User: What surface of the target does this binder cover?

Advisor: The target is a hemerythrin domain-containing protein from Kitasatospora, possibly just one domain of it. The binder, a 91-residue minibinder, covers a mostly helical face where alanines and leucines lie among charged side chains. Every structure and binding outcome here is computed, not measured.

User: Here is the target sequence: MAESVIELIVRDHRAMLRLCGRLRNGEEGRRSALGELDELARAHFRAVEHYVHPLVSRELSDQEPGAGQIAAIDLRAERLLALLARGTAGPDSDRVADGVVDAITEHIRSEEAEVLPALSGAVAPERLEALGELYRADRVPRPEAVPGFAAPPGR

And the starting binder: DDDDDDDDYYDATIRFLRAIIDYFKERGLLSDEQERKLDRLIADLQNDDDDDRDRAIDEILEYLYRIFKNSPYGRVFRRLFRAFFRFLATV

This is the structural model for those sequences.
């Protein structure tokens, strides 16, 4: 039985939350988690923008402002990840890392509370499985790369 | 290798935001109220406190998205800023 895009998204969200926890666990945890989190989060944002958000945007854009704001939340996460990647040290790094965690947490809460239910209501189960195939393929575009997106980090 | 790199990030981000806002102003894509609010938010970016600058940048991005989310500019807006922030991460 093929996995639905909803199951794959929730799995990615859980992996992102674990990486967020590592990001806040001291400088060594932050350095080891930042690259993985940046790669996973950006791949996830791109994939849901391609295959998920357009399918529910008609239902949510005017009636569910939270879902309509998820693009702004994603931009904030990407901005703060870029700032953190420049290697800012000390207290500014801690504040930026907290900002990354807050933005990613808000993305997950908004997407799971509003976007995923709307998708489930708008799309038949067979199509959710087909979207799962597209979502999975889009997250791992390099054939030789180890798929860091498909498995939990640190396993 | 010091705080100058962070100032360059904020300066570049502020200049990019001003350019985007000016682009929409020149094309009549913003109402008078929207222009005034963006002008006030841009003025807030003159603060020296990084927390205040981060909040102002995020508020500008959120407001711009709200204005354009239901138009063709919404996707262009996101791709443009995504590319910009990726560029800043590598320099």

In the binder's first helix, Asp6 hydrogen-bonds to target Thr88 and sits near target Asp92. Tell me plainly whether D6I helps or harms binding.

Advisor: It is predicted to help, so D6I is carried forward. Ile6 rests against the target's Leu83 and Arg86. Removing charge repulsion and adding nonpolar contact probably outweigh the lost hydrogen bond.

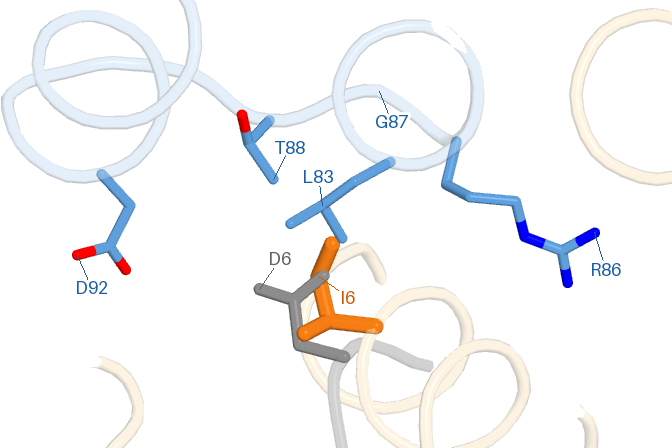
D6I near target Leu83, Arg86, Thr88 and Asp92, with the old side chain gray, the new one orange and target residues blue. Dashes in these pictures mark polar contacts in a single prediction; the description keeps to bonds found in a majority of the models.

User: How would D54R, F85L and R86H change the interaction? Binder Asp54 forms salt bridges with target Arg79 and Arg95, binder Phe85 lies against target Glu78, Arg79 and Ala82, and binder Arg86 meets target Arg42.

Advisor: They would greatly weaken predicted binding, and no reliable pose emerges. An arginine facing the target's arginines may be repelled, though the changes aren't tested separately.

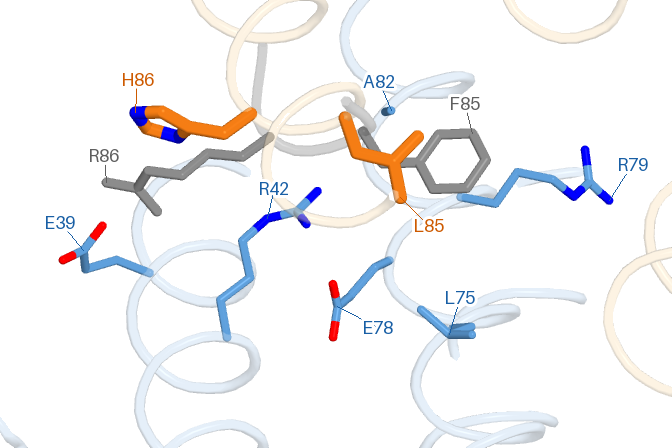
F85L and R86H laid onto the earlier pose, near target Arg42, Glu78, Arg79 and Ala82.

User: Is L61Y with R82Q and A89V an upgrade over the best design so far? Binder Leu61 grazes target Arg79, binder Arg82 pairs with target Glu49 and Glu78, and binder Ala89 touches target Ala82.

Advisor: No, it's a large predicted downgrade. The binder shifts, with Tyr61 against target Ala72 and Leu75, Val89 still on target Ala82, and Gln82 only skimming the glutamates. The added bulk may displace it, as binder Tyr10 also leaves target Leu83.

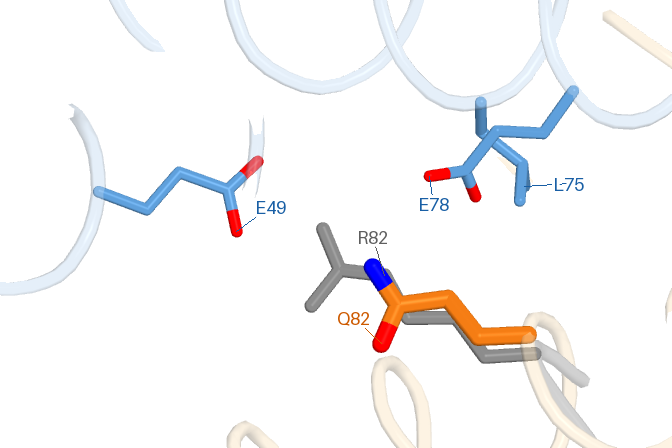
R82Q with the old binder laid onto the new pose, near target Glu49, Leu75 and Glu78.

User: Ile57, in the binder's third helix, leans on target Arg79. Does I57A help or harm?

Advisor: It harms predicted binding badly. Ala57 still touches target Arg79, but binder Tyr9 loses its hydrogen bond to that residue and binder Asp54 no longer lies against it. The larger isoleucine probably supports this whole cluster.

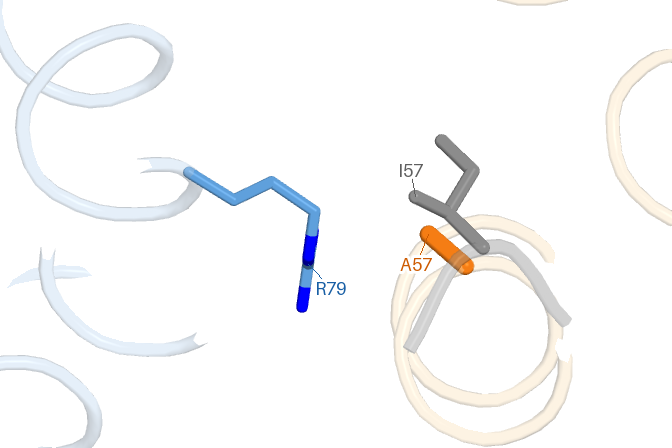
I57A with the old binder laid onto the new pose, beside target Arg79.

User: What would E62R, Y65H and A89K do? Binder Glu62 has no steady contact here, binder Tyr65 touches target Ala71 and hydrogen-bonds to the backbone of target Gly68, and binder Ala89 meets target Ala82.

Advisor: They would sharply weaken modelled binding, leaving the binder's placement uncertain. Extra positive charge may suit this arginine-rich face poorly, but no single change can be blamed.

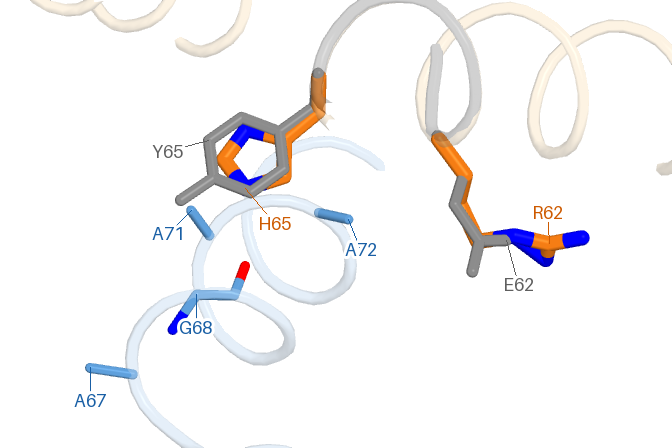
Y65H and E62R laid onto the earlier pose, near target Gly68, Ala71 and Ala72.

User: Is Y10N with D51G and D54N an upgrade? Binder Tyr10 covers target Leu83, binder Asp51 pairs with target Arg95, and binder Asp54 pairs with target Arg79 and Arg95.

Advisor: No, it's a steep computed downgrade, without a dependable pose. Losing an aromatic contact along with both acids facing target Arg95 may simply remove too much.

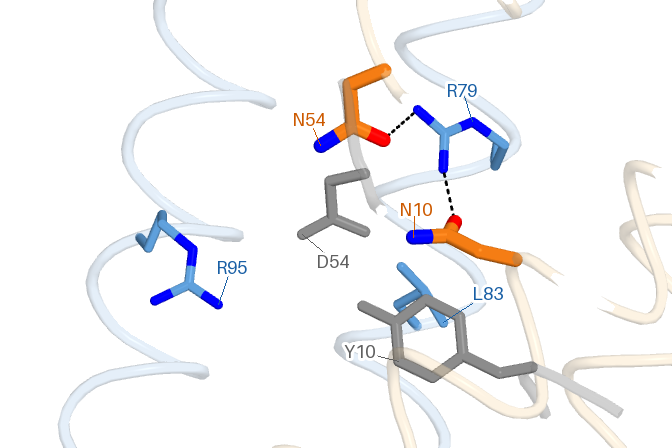
D54N and Y10N near target Arg79, Leu83 and Arg95.

User: Binder Tyr65 sits on target Gly68 and Ala71, binder Arg86 on target Arg42, and binder Leu88 brushes target Ala82 and Arg86. Do Y65R, R86K and L88M help or harm?

Advisor: They are expected to do severe harm. The complex is too uncertain to yield contacts, so the cause is unclear.

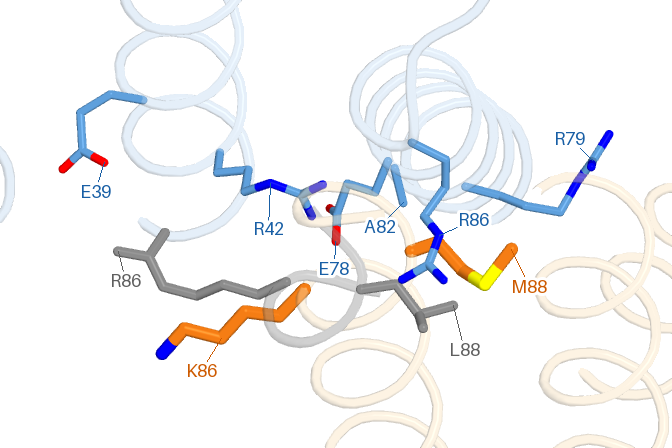
R86K and L88M laid onto the earlier pose, near target Arg42, Ala82 and Arg86.

User: How would F77Y, L88Y and A89N affect the interaction? In the binder's fourth helix, Phe77 touches target Leu75, Leu88 skims target Ala82 and Arg86, and Ala89 meets target Ala82.

Advisor: They would weaken it greatly in the prediction, with no trustworthy pose. Each makes a side chain larger and more polar beside nonpolar target residues, which may be the trouble.

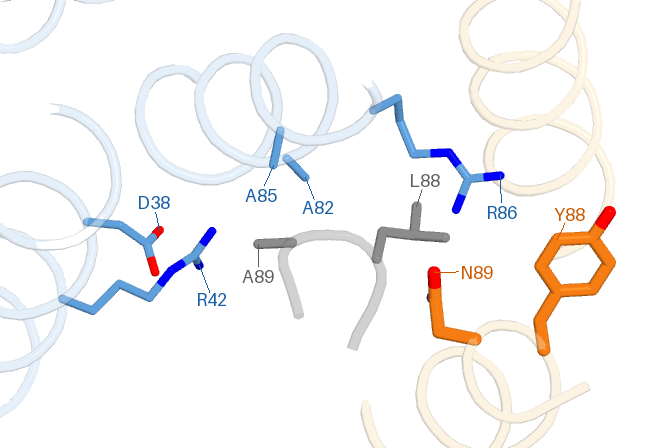
A89N and L88Y laid onto the earlier pose, near target Asp38, Ala82 and Arg86.

User: Is A89L alone an upgrade, with binder Ala89 resting on target Ala82?

Advisor: No, it's a predicted downgrade. Leu89 keeps that contact and reaches target Asp38, while binder Asp54 stops lying against target Arg79. A bulky side chain here may nudge the binder out of its fit.

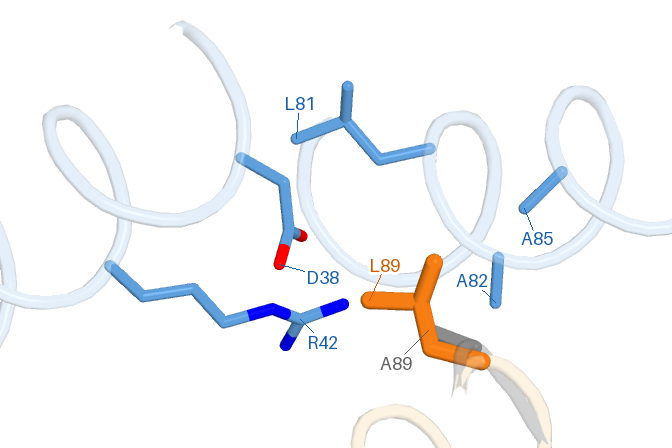
A89L with the old binder laid onto the new pose, near target Asp38, Ala82 and Ala85.

User: Binder Leu88 makes only light contact with target Ala82 and Arg86. Does L88F help or harm?

Advisor: It harms computed binding heavily, and no convincing pose remains. A rigid ring may not fit where leucine does, either against the target or within the binder.

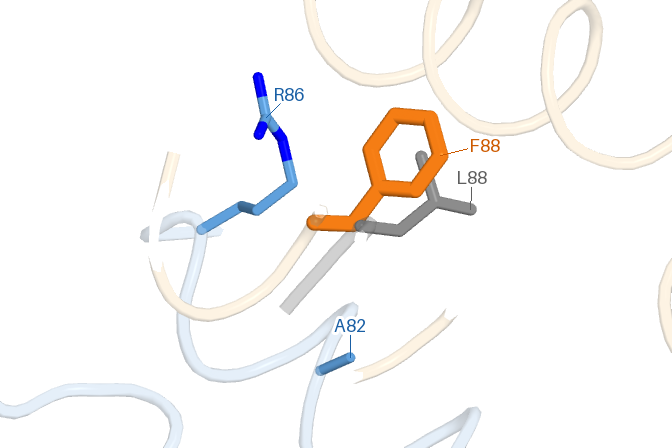
L88F near target Ala82 and Arg86.

User: How would R75H, R78L and F87W change things? Binder Arg78 forms a salt bridge with target Glu49, while binder Arg75 and Phe87 have no steady target contact.

Advisor: They would strengthen predicted binding, and all are carried forward. Leu78 lies against target Glu49, Ala71 and Leu75, Trp87 reaches Pro152 and Arg155 in the target's tail, and His75 makes no lasting contact. New nonpolar contact may more than replace the salt bridge, though the credit can't be divided.

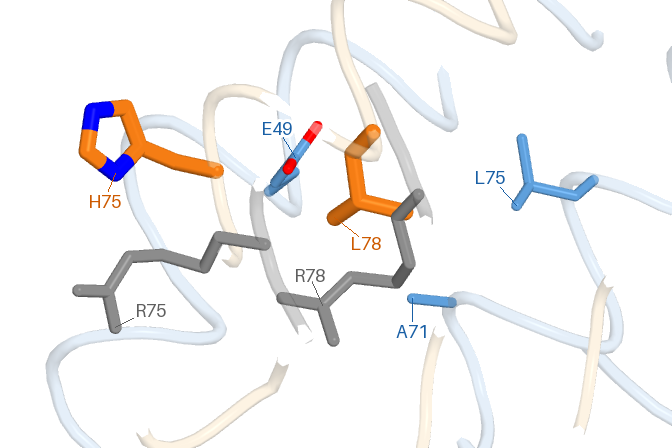
R78L and R75H near target Glu49, Ala71 and Leu75.

User: Is A12L with Y65I and A89G an upgrade? Binder Ala12 has no steady contact, binder Tyr65 now touches target Gln69 and Ala71, and binder Ala89 touches target Ala82.

Advisor: Yes, it's a predicted upgrade, and these join the best design so far. Ile65 sits on target Ala72, Leu12 grazes target Arg86, and Gly89 skims target Ala82 and Ala85. Binder Leu61 and Phe85 gain contact with target Leu75 as binder Leu78 loses it. Smaller residues at 65 and 89 may let the helices settle closer, but neither change is isolated.

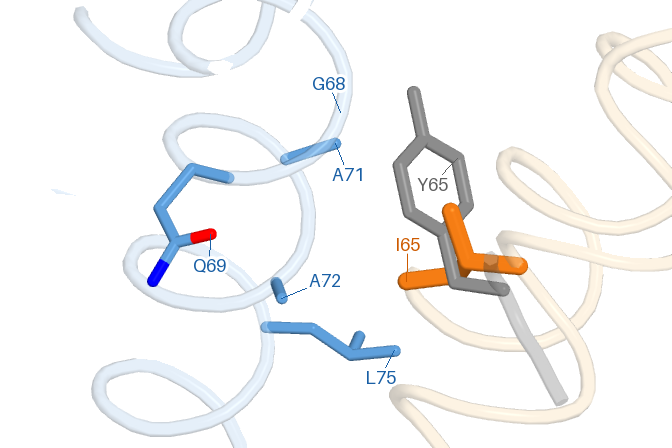
Y65I near target Gln69, Ala71, Ala72 and Leu75.

User: Binder Asp5 has a backbone hydrogen bond with target Arg86. Binder Tyr9 hydrogen-bonds to target Arg79 and covers target Ala82 and Leu83, while binder Arg79 has no steady contact. Do D5I, Y9H and R79D help or harm?

Advisor: They do great harm in the prediction. Ile5 and His9 still touch the target but lose those hydrogen bonds, and Asp79 finds no partner. Binder Ile6 also leaves target Arg86, suggesting a looser hold by the first helix.

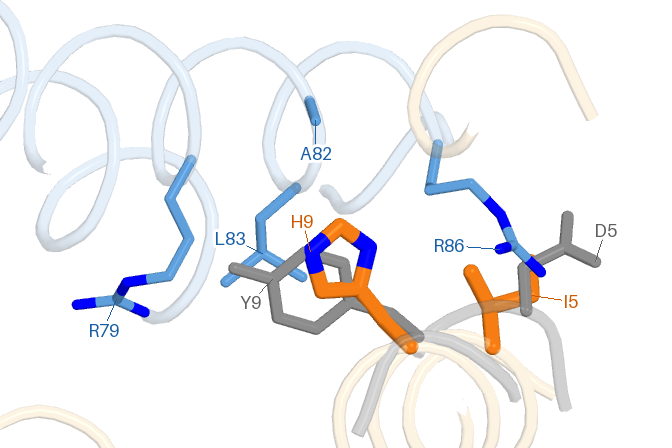
Y9H and D5I near target Arg79, Ala82, Leu83 and Arg86.

User: What would Y9I, L12A and D51S do? Binder Tyr9 hydrogen-bonds to target Arg79, binder Leu12 brushes target Arg86, and binder Asp51 pairs with target Arg95.

Advisor: They would weaken modelled binding. Ile9 touches target Leu83 and Arg86, Ala12 meets target Pro153, and Ser51 touches target Arg95 without a salt bridge. Binder Asp5 and Ile6 lose target Arg86. The missing tyrosine hydrogen bonds and charge pair probably both matter.

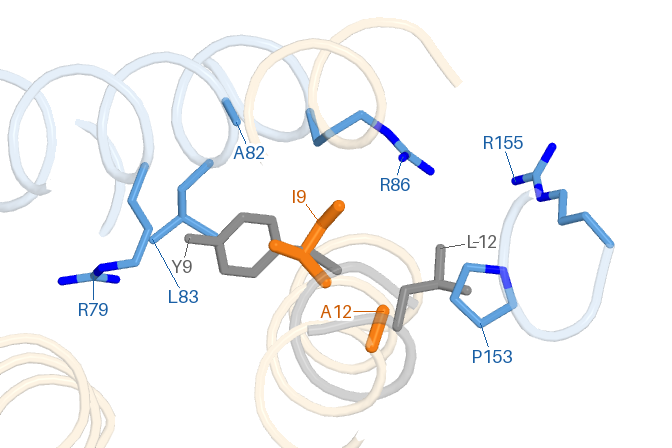
Y9I and L12A near target Arg79, Leu83, Arg86 and Pro153.

User: Is D50L with F85Y and R86S an upgrade? Binder Asp50 sits near target Asp92, binder Phe85 lies on target Leu75 and Arg79, and binder Arg86 touches target Arg42, close to target Arg46.

Advisor: No, it's a computed downgrade, despite removing like-charge pairings. Leu50 has no steady contact, Ser86 still touches target Arg42, and Tyr85 trades target Leu75 for Glu78. That lost nonpolar contact may be the cost.

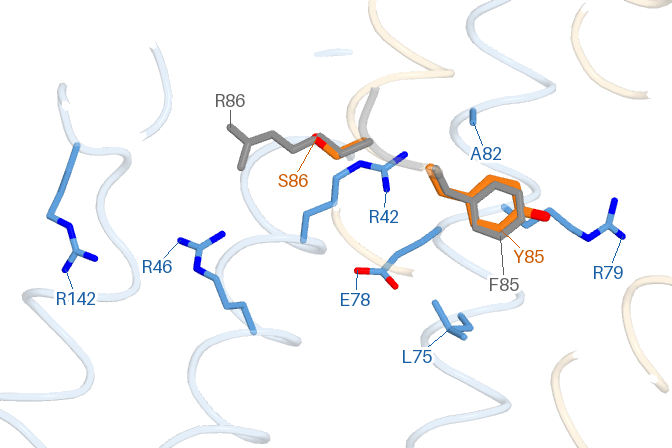
F85Y and R86S near target Arg42, Leu75, Glu78 and Arg79.

User: Binder Asp8 grazes target Arg86, binder Leu88 has a backbone hydrogen bond with it, and binder Arg86 touches target Arg42. Do D8E, R86Q and L88Y help or harm?

Advisor: They harm predicted binding severely. Glu8 loses contact and Gln86 only skims target Arg42 and Arg142. Tyr88 spreads over target Ala82, Leu83 and Arg86 and hydrogen-bonds to target Thr88, but binder Asp5 and Ile6 lose target Arg86. The ring may crowd out the first helix.

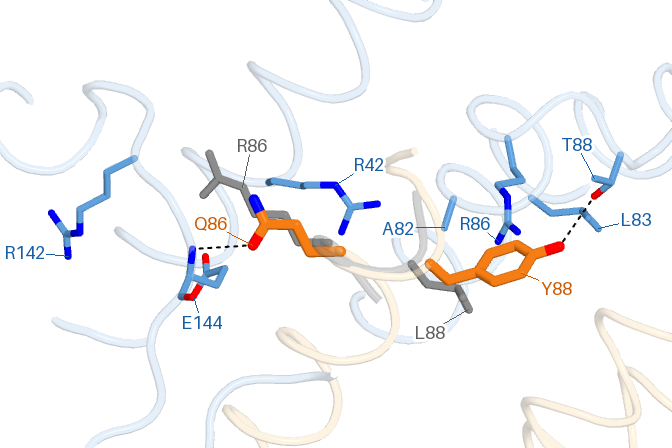
L88Y and R86Q near target Arg42, Leu83, Arg86 and Thr88.

User: How would D54Y, L61P and I65L alter the interaction? Binder Asp54 pairs with target Arg79 and Arg95, binder Leu61 touches target Leu75, and binder Ile65 touches target Ala72.

Advisor: They would be expected to weaken it greatly. Tyr54 hydrogen-bonds to target Arg95 but leaves Arg79, Pro61 hardly reaches target Leu75, and Leu65 moves to target Ala71. Proline probably distorts the third helix, compounding the lost salt bridges.

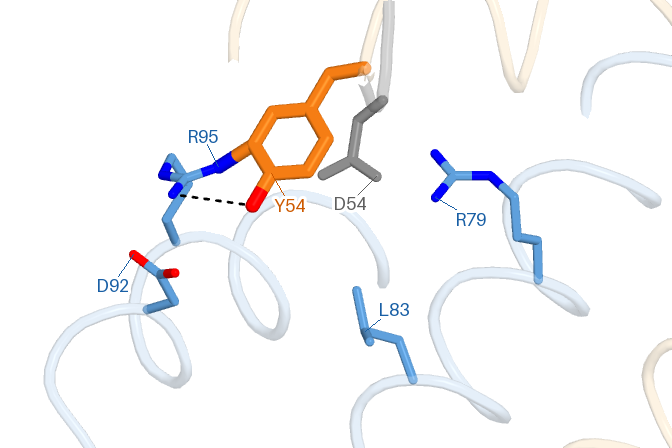
D54Y near target Arg79, Leu83, Asp92 and Arg95.

User: Is D50E with D54N and R82Q an upgrade? Binder Asp50 is near target Asp92, binder Asp54 pairs with target Arg79 and Arg95, and binder Arg82 now pairs with target Asp74 and Glu78.

Advisor: No, it's a sideways move in the prediction, and isn't kept. Glu50 remains near target Asp92, Asn54 hydrogen-bonds to target Arg79, and Gln82 hydrogen-bonds to target Glu49 and Glu78. Hydrogen bonds seem able to replace these salt bridges, so D54N and R82Q may not explain the earlier losses.

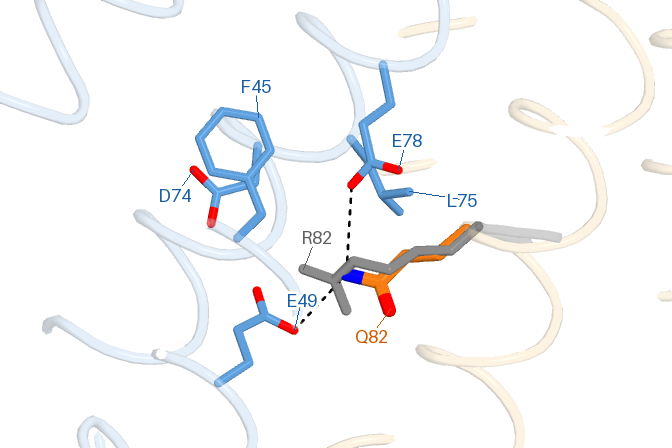
R82Q near target Glu49, Asp74 and Glu78.

User: Which design comes out best overall?

Advisor: The one carrying D6I, A12L, Y65I, R75H, R78L, F87W and A89G. Its predicted binding is far better than the starting binder's, and its interface is modelled with confidence.

Its sequence is: DDDDDIDDYYDLTIRFLRAIIDYFKERGLLSDEQERKLDRLIADLQNDDDDDRDRAIDEILEYLIRIFKNSPYGHVFLRLFRAFFRWLGTV

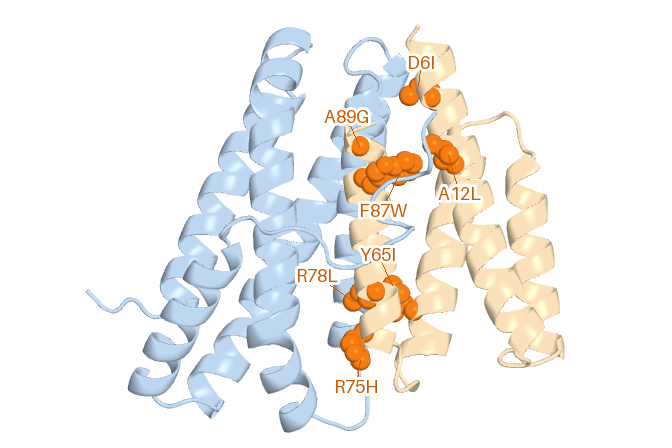
The final complex, with the target pale blue, the binder pale orange and side chains that differ from the start as orange spheres.

User: So what does this target want from a binder?

Advisor: The predictions favor nonpolar side chains along the target's Ala71, Ala72, Leu75 and Leu83. The binder's Leu78, Ile65, Leu61, Phe81 and Phe85 cover one end of that strip, and its Ile6, Tyr9 and Tyr10 cover the other. Target Arg79 is the hub, apparently best served by binder Ile57 against it, Tyr9 hydrogen-bonding to it, and the acids Asp54 and Asp58. Binder Asp51 pairs with target Arg95, and binder Arg82 with target Asp74 and Glu78, though neutral amides at binder positions 54 and 82 appear tolerable.

In the binder, the predictions argue against aspartate at 6, alanine at 57, aromatic rings at 88 and bulk at 89, where glycine or alanine fits. Less certainly, since these changes come in groups, they also argue against replacing Tyr9, putting proline in the third helix, and pointing new positive charges at the target's arginines.